# Substitutions at the interface between a minibinder and a nuclear transport factor 2 family protein

The binder covered a surface formed by an aromatic patch, a neighboring acidic loop and a C-terminal helix of the target, a nuclear transport factor 2 family protein from Bacteroidota. All structures and binding outcomes described here were predicted computationally, not measured.

Target sequence: MNKILFLLLSISFVSQLQAQTSDAEMINTTLDDWHKAAAEADFNAYFNLMTNDAVFIGTDAAEVWNKSEFMTFSKPYFEQGKAWNFTSIDRNLYIDPSGSLAWFDELLNTWMQLCRGSGVLKKENGEWKIAHYVLSLTIPNDEIQPVIELKKEKDSIFSSSLLKH

Starting binder sequence: MMLGLIGPQTKREYARAAADFFERMREISSEGPVSESLLRAARYYLALYEGFEDDPAAAEAVRVIREFLRQNE

Co-folded model of the target and the binder:
Amino acid sequence: MNKILFLLLSISFVSQLQAQTSDAEMINTTLDDWHKAAAEADFNAYFNLMTNDAVFIGTDAAEVWNKSEFMTFSKPYFEQGKAWNFTSIDRNLYIDPSGSLAWFDELLNTWMQLCRGSGVLKKENGEWKIAHYVLSLTIPNDEIQPVIELKKEKDSIFSSSLLKH
Amino acid sequence: MMLGLIGPQTKREYARAAADFFERMREISSEGPVSESLLRAARYYLALYEGFEDDPAAAEAVRVIREFLRQNE
């Protein structure tokens, strides 16, 4: 057996396993650092972990924001040291076989109780960055009817605004 | 304006936050087009606060949002 060929094949296999494990660790670090940046009111760290074309979707139906709009909204809260402190307590990652795209879901402890975060990351220049994040409240199935009564008037107002220009 | 991020607020505090946000967006938007999502949000908050204009914070939000829409629609 050619010992040099075997060694080169073994190094290639180990390098591929290291890259796959490294990607999962990098994605978790990006998401954890992103939440930490909000908790520390670090505006630049928070937005540097997002892609230039990132979209943030808040809990309110009206809240679909590009990065510039989200920066404009959040800046006074970061400057006052009053950003948010959400803690991930469960997370699932999914990395596309290309190694350049990933998606995730997580549960968050928040002042609104349990929320779900979900979204997409892209790998750009060796760095994983958030391209899409959706924040939603979670509602127990047997509490849905009271929630409908609480929100239906504002939902009607919002949906009516979608039909008009 | 509430993203679900900034903690519990009174209705008056939300109205002030909305006014502040749309004033800052109006100043920035003179440099280019705004997103359709932002225009839809403005129309929604306008409709929401027009029901409470006897509150000074809501009245101010209505005034600011109308000017934002006038500039960007």

The 73-residue minibinder laid its N-terminal loop across target F56, W65, F70, F73, Y77, W84, F86 and W111. Its helix 1 rested against target T72, while helix 2 spanned target A62, in the acidic loop, and the C-terminal helix around I157. Binder residues named below are numbered 48 or lower, and target residues 56 or higher. Each trial was built on and compared with the reference, the best design up to that point.

## The N-terminal loop and the two helices

Trial 1 combined L5P, G7R and R24E and was predicted to bind worse. L5 had nestled among target F56, F70, W84 and F86, whereas proline met only K82. R7 leaned on W111, and in helix 1, E24 lacked the arginine's hydrogen bond to the T72 backbone. Either loss could have contributed.

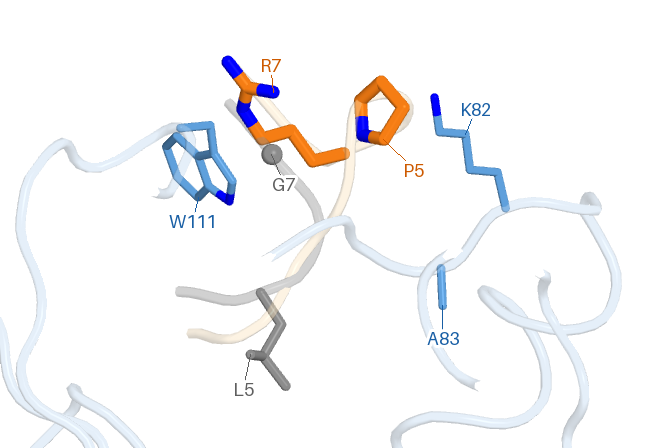
L5P and G7R near target K82, A83 and W111, with the old binder superposed on the new pose, old side chains gray, new ones orange and target residues blue. The close-ups each come from a single predicted structure, whose polar contacts are dashed; the text goes by what most predictions agree on, which may be fewer bonds.

Trial 2, R40N in helix 2, was predicted to be tolerated but brought no gain and was not kept. Both side chains lay against target L162, suggesting that this contact needed no positive charge.

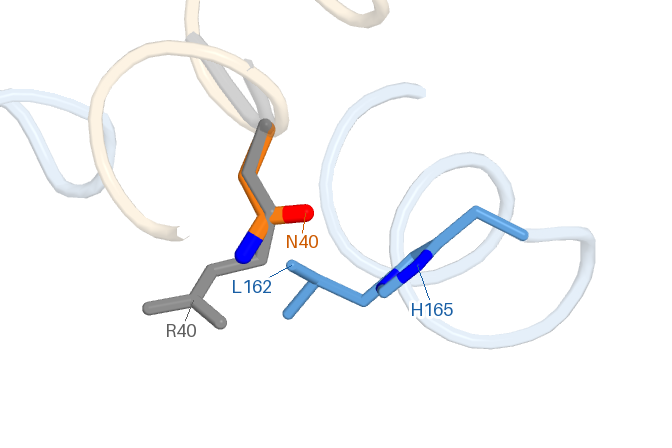
R40N beside target L162 and H165.

Trial 3 introduced L3A, S37N and A47E and outperformed the reference in silico, so all three were carried forward. A47 had only grazed target I157; glutamate rested on it and formed a salt bridge with K164. N37 preserved the contact with V64, while A3 gave up the leucine's contact with F73 and backbone hydrogen bond to E63. The new charge pair was a plausible benefit, although it was not tested alone.

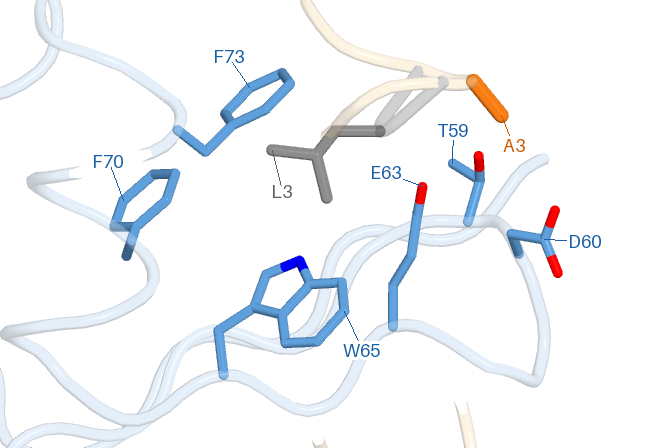
L3A among target T59, D60, E63, W65, F70 and F73.

Trial 4, I28V in helix 1, was computed to be neutral and was not retained. The shorter valine lost steady contact with target T72, which implied that this contact contributed little.

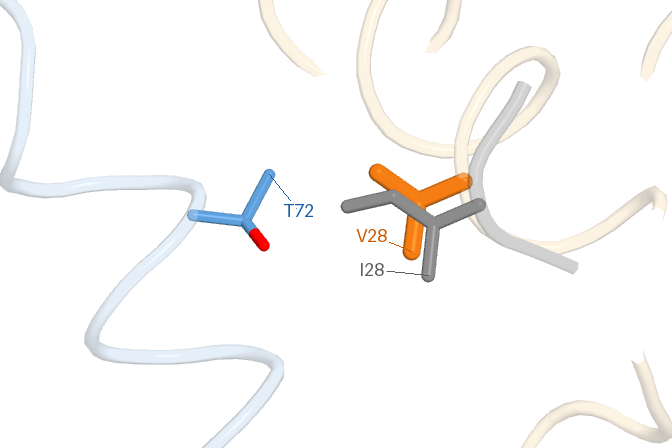
I28V beside target T72.

## The loop against the aromatic patch

In trial 5, I6Y was predicted to be damaging. Isoleucine had fitted against target F73 and Y77, but tyrosine merely brushed W111, and binder R24 lost its hold on T72. The larger ring apparently did not fit the space used by the branched aliphatic chain.

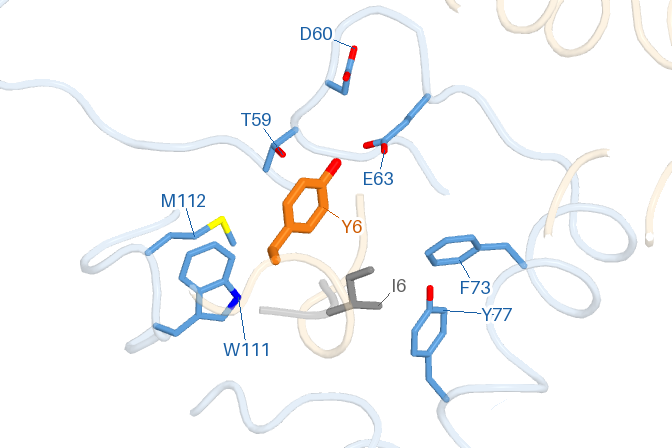
I6Y with target F73, Y77 and W111.

Trial 6, M1F, was predicted to bind about as well as the reference, which stayed unchanged. Methionine had touched target F56, E63, W65, F70 and F73, with a backbone hydrogen bond to E63; phenylalanine kept only F73. A new hydrogen bond from binder Y45 to D60 may have offset the losses.

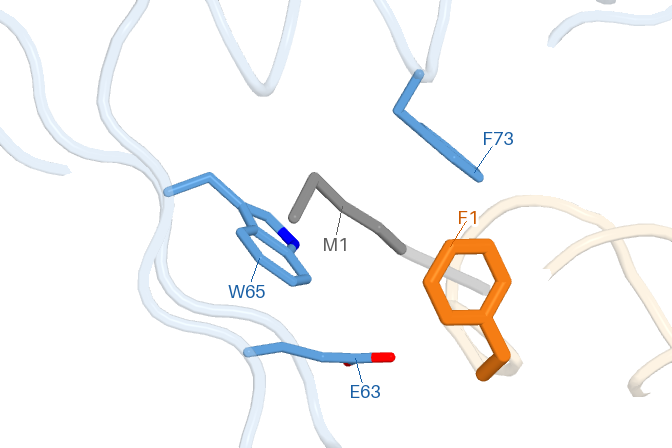
M1F near target E63, W65 and F73, with the old binder superposed.

Trial 7 combined M1Q, G7S and E47P and underperformed by a wide margin in silico. Q1 retained the backbone hydrogen bond to target E63 but none of the methionine's aromatic contacts, while S7 settled against W111. P47 lost both I157 and the K164 salt bridge, and proline may also have distorted helix 2. These effects could not be separated.

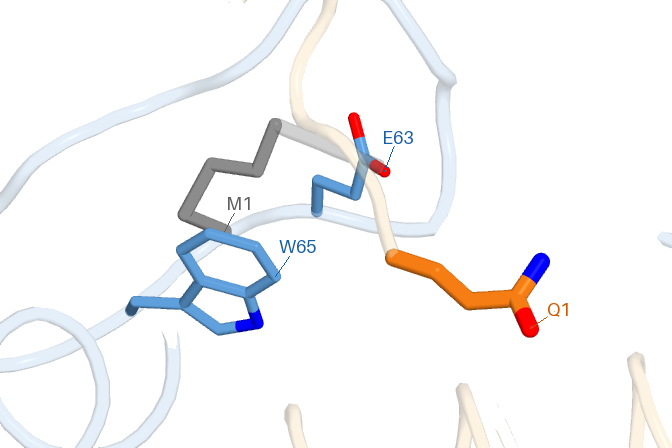
M1Q near target E63 and W65, with the old binder superposed.

## Contacts around target A62, W65 and W111

Trial 8, A41L, was predicted to bind far worse. Alanine had sat against target A62 and W65, whereas leucine touched only A62. Binder M1 and L38 also lost W65, and Y45 lost A62, suggesting that the added bulk wedged apart closely fitting surfaces.

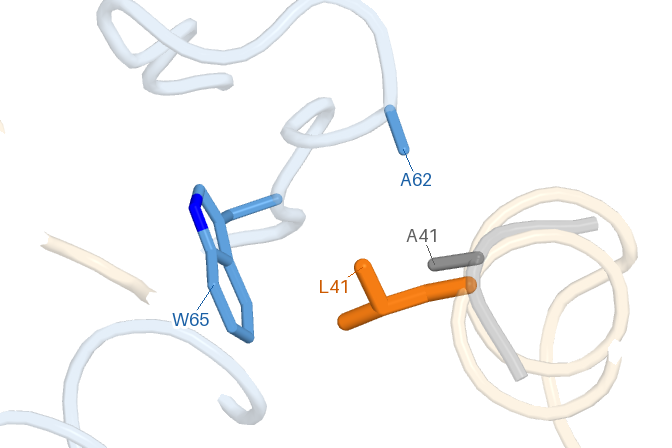
A41L beside target A62 and W65.

In trial 9, Y44W was computed to be unfavorable. Tryptophan kept the tyrosine's contacts with target A62, I157 and F158 and added K154. However, binder L38 and A41 lost W65, and M1 lost F73, so accommodating the larger ring probably cost packing elsewhere.

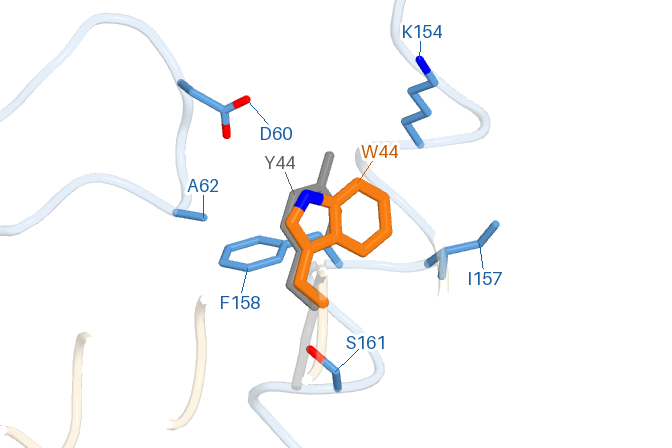
Y44W among target A62, K154, I157 and F158.

Trial 10, G4R in the loop, underperformed in silico. Arginine preserved the backbone hydrogen bond to target W111 and reached M112, but binder M1 lost W65, and I6 exchanged F73 for W84. The loop may have relied on glycine's small size or backbone freedom.

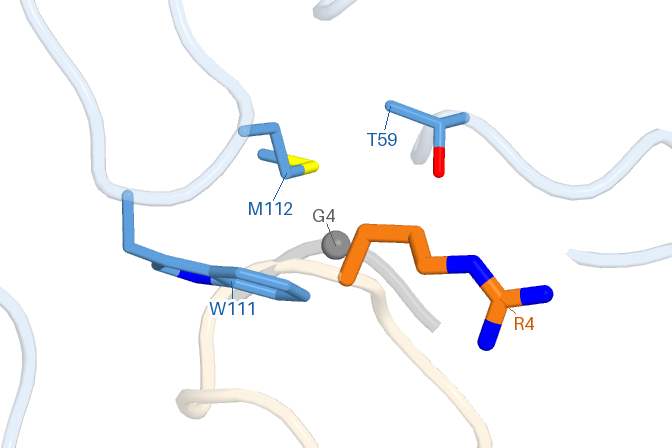
G4R near target T59, W111 and M112.

Trial 11 joined R24K, L38V and A41V and was predicted to be strongly damaging. Lysine still touched target T72 but lacked the arginine's hydrogen bond to its backbone and the contact with P76. V38 kept E69 and lost W65, while V41 retained both A62 and W65. Crowding at position 41 would be consistent with trial 8, but no single cause was established.

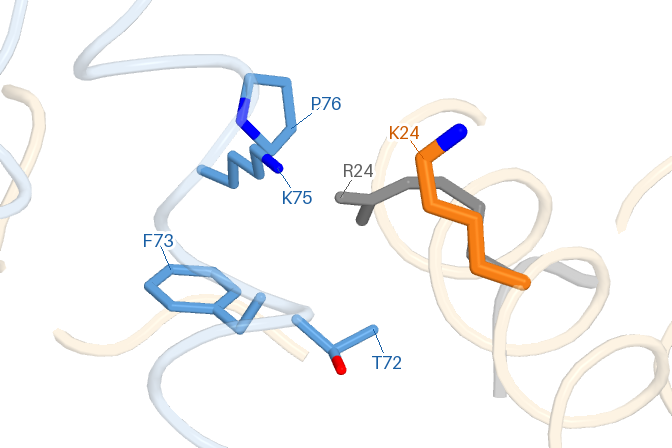
R24K beside target T72, F73, K75 and P76.

## Helix 2 and the loop together

Trial 12, comprising M1L, R43M and Y44A, was predicted to bind far worse. The binder shifted: L1 left the aromatic patch to lie on target A62 and E63, and M43 lost the hydrogen bond to H165. A44 met W65 and F73 in place of A62, I157 and F158. Removing the tyrosine that bridged two parts of the target may have helped unseat the binder.

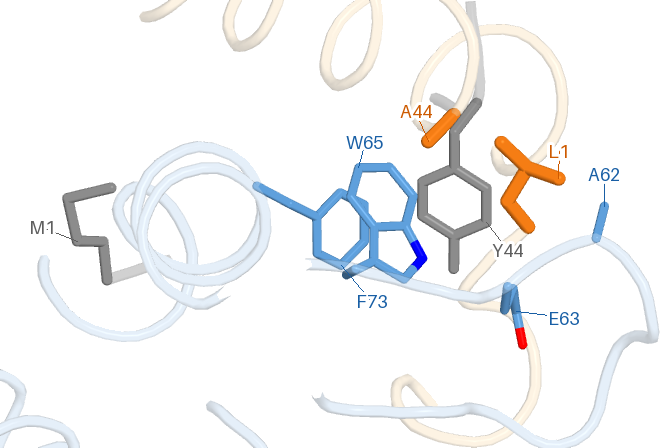
M1L and Y44A near target A62, E63, W65 and F73, with the old binder superposed.

In trial 13, I6V, Y44L and Y45K together were computed to be highly unfavorable. V6 traded target F73 for W84, L44 traded I157 for L162, and K45 replaced the A62 contact with a salt bridge to D60. Binder L38 and A41 also lost W65. The new charge pair apparently could not compensate for the rearranged packing.

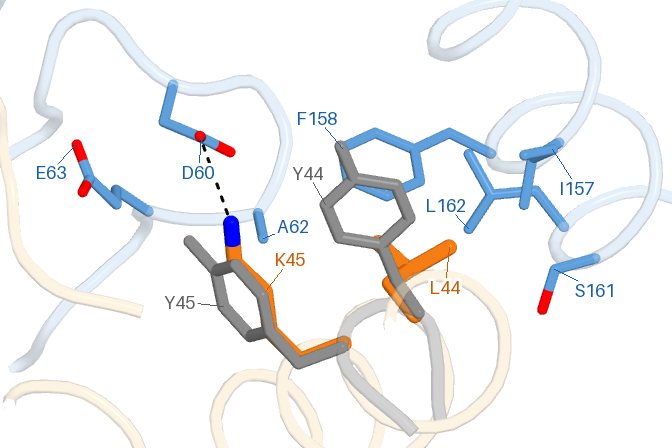
Y44L and Y45K among target D60, A62, I157, F158 and L162.

## The N terminus and the acidic loop

Trial 14 combined M2R, A3Y and P8W and underperformed in silico. R2 contacted target W111, giving up F73 and a backbone hydrogen bond to E63, while Y3 only skimmed W111. Unlike proline, which had rested on W111, W8 lay against F73 and Y77 and hydrogen-bonded to the latter. Binder M1 lost W65 and F73, suggesting that the larger residues collectively reorganized the loop.

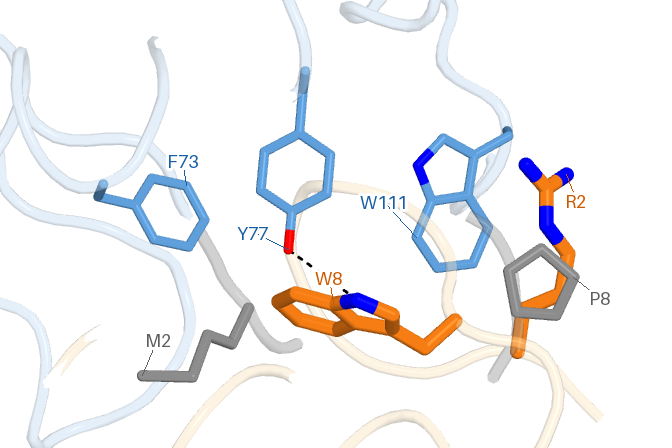
M2R and P8W near target F73, Y77 and W111, with the old binder superposed.

Trial 15, M2G, was predicted to be advantageous and became the reference. Glycine kept the backbone hydrogen bond to target E63 but relinquished F73. Binder A3 now lay against W65 and F73 and formed a backbone-to-backbone hydrogen bond with T59. Closer seating of the loop may have outweighed the W65 contacts lost by F21, L38 and A41.

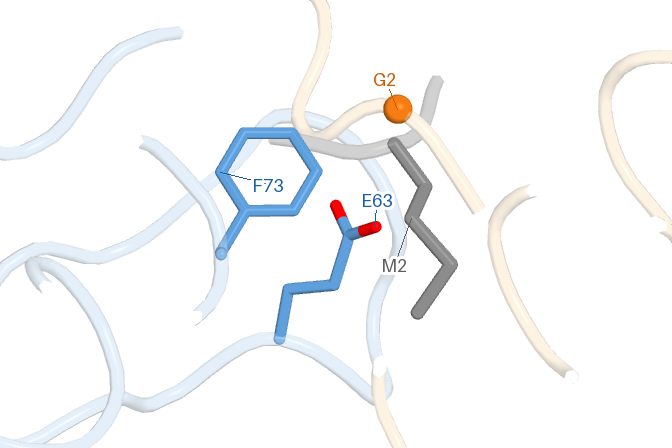
M2G beside target E63 and F73.

Trial 16 repeated M1F on this reference, was predicted to bind better and was kept. Methionine had contacted target W65 and F73; phenylalanine retained F73 and gained a backbone hydrogen bond to D60. Because the substitution had been neutral in trial 6, its benefit appeared to depend on G2, beside which methionine had fewer contacts to lose.

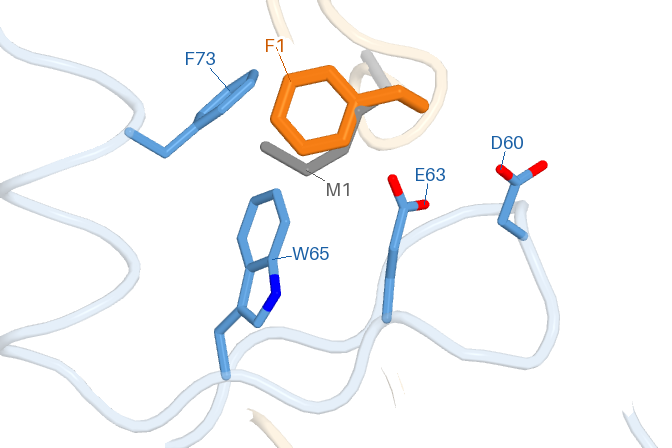
M1F among target D60, E63, W65 and F73.

## The complete interface

The best design, from trial 16, carried M1F, M2G, L3A, S37N and A47E. It was predicted to bind far better than the starting design, and its interface was modelled with confidence.

Final binder sequence: FGAGLIGPQTKREYARAAADFFERMREISSEGPVSENLLRAARYYLELYEGFEDDPAAAEAVRVIREFLRQNE

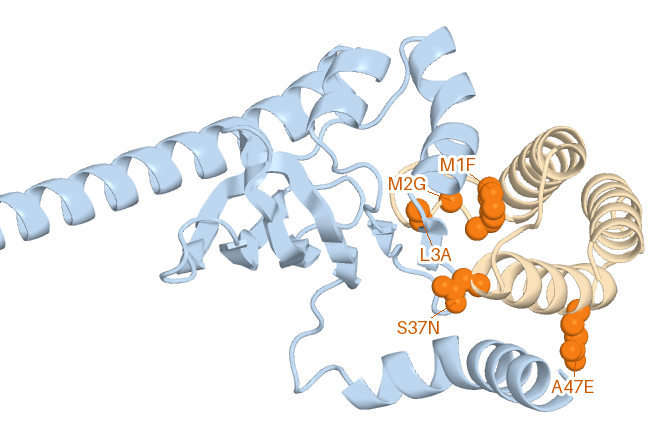
The final complex, with the target pale blue, the binder pale orange and side chains that differ from the start shown as orange spheres.

The predictions favored small residues at binder positions 2 to 4, whose backbone hydrogen-bonded to target T59, E63 and W111, flanked by hydrophobic F1, L5 and I6 on the aromatic patch. On the helices, they favored alanine at 41 against target A62 and tyrosine at 44 across A62, I157 and F158. Arginine at 24 near T72, tyrosine at 45 by the acidic loop and glutamate at 47 opposite K164 were supported only by combined substitutions. The predictions argued against added bulk at positions 4, 6, 41 and 44, even where it created new contacts, and less directly against proline at 5 or 47 and smaller side chains at 44.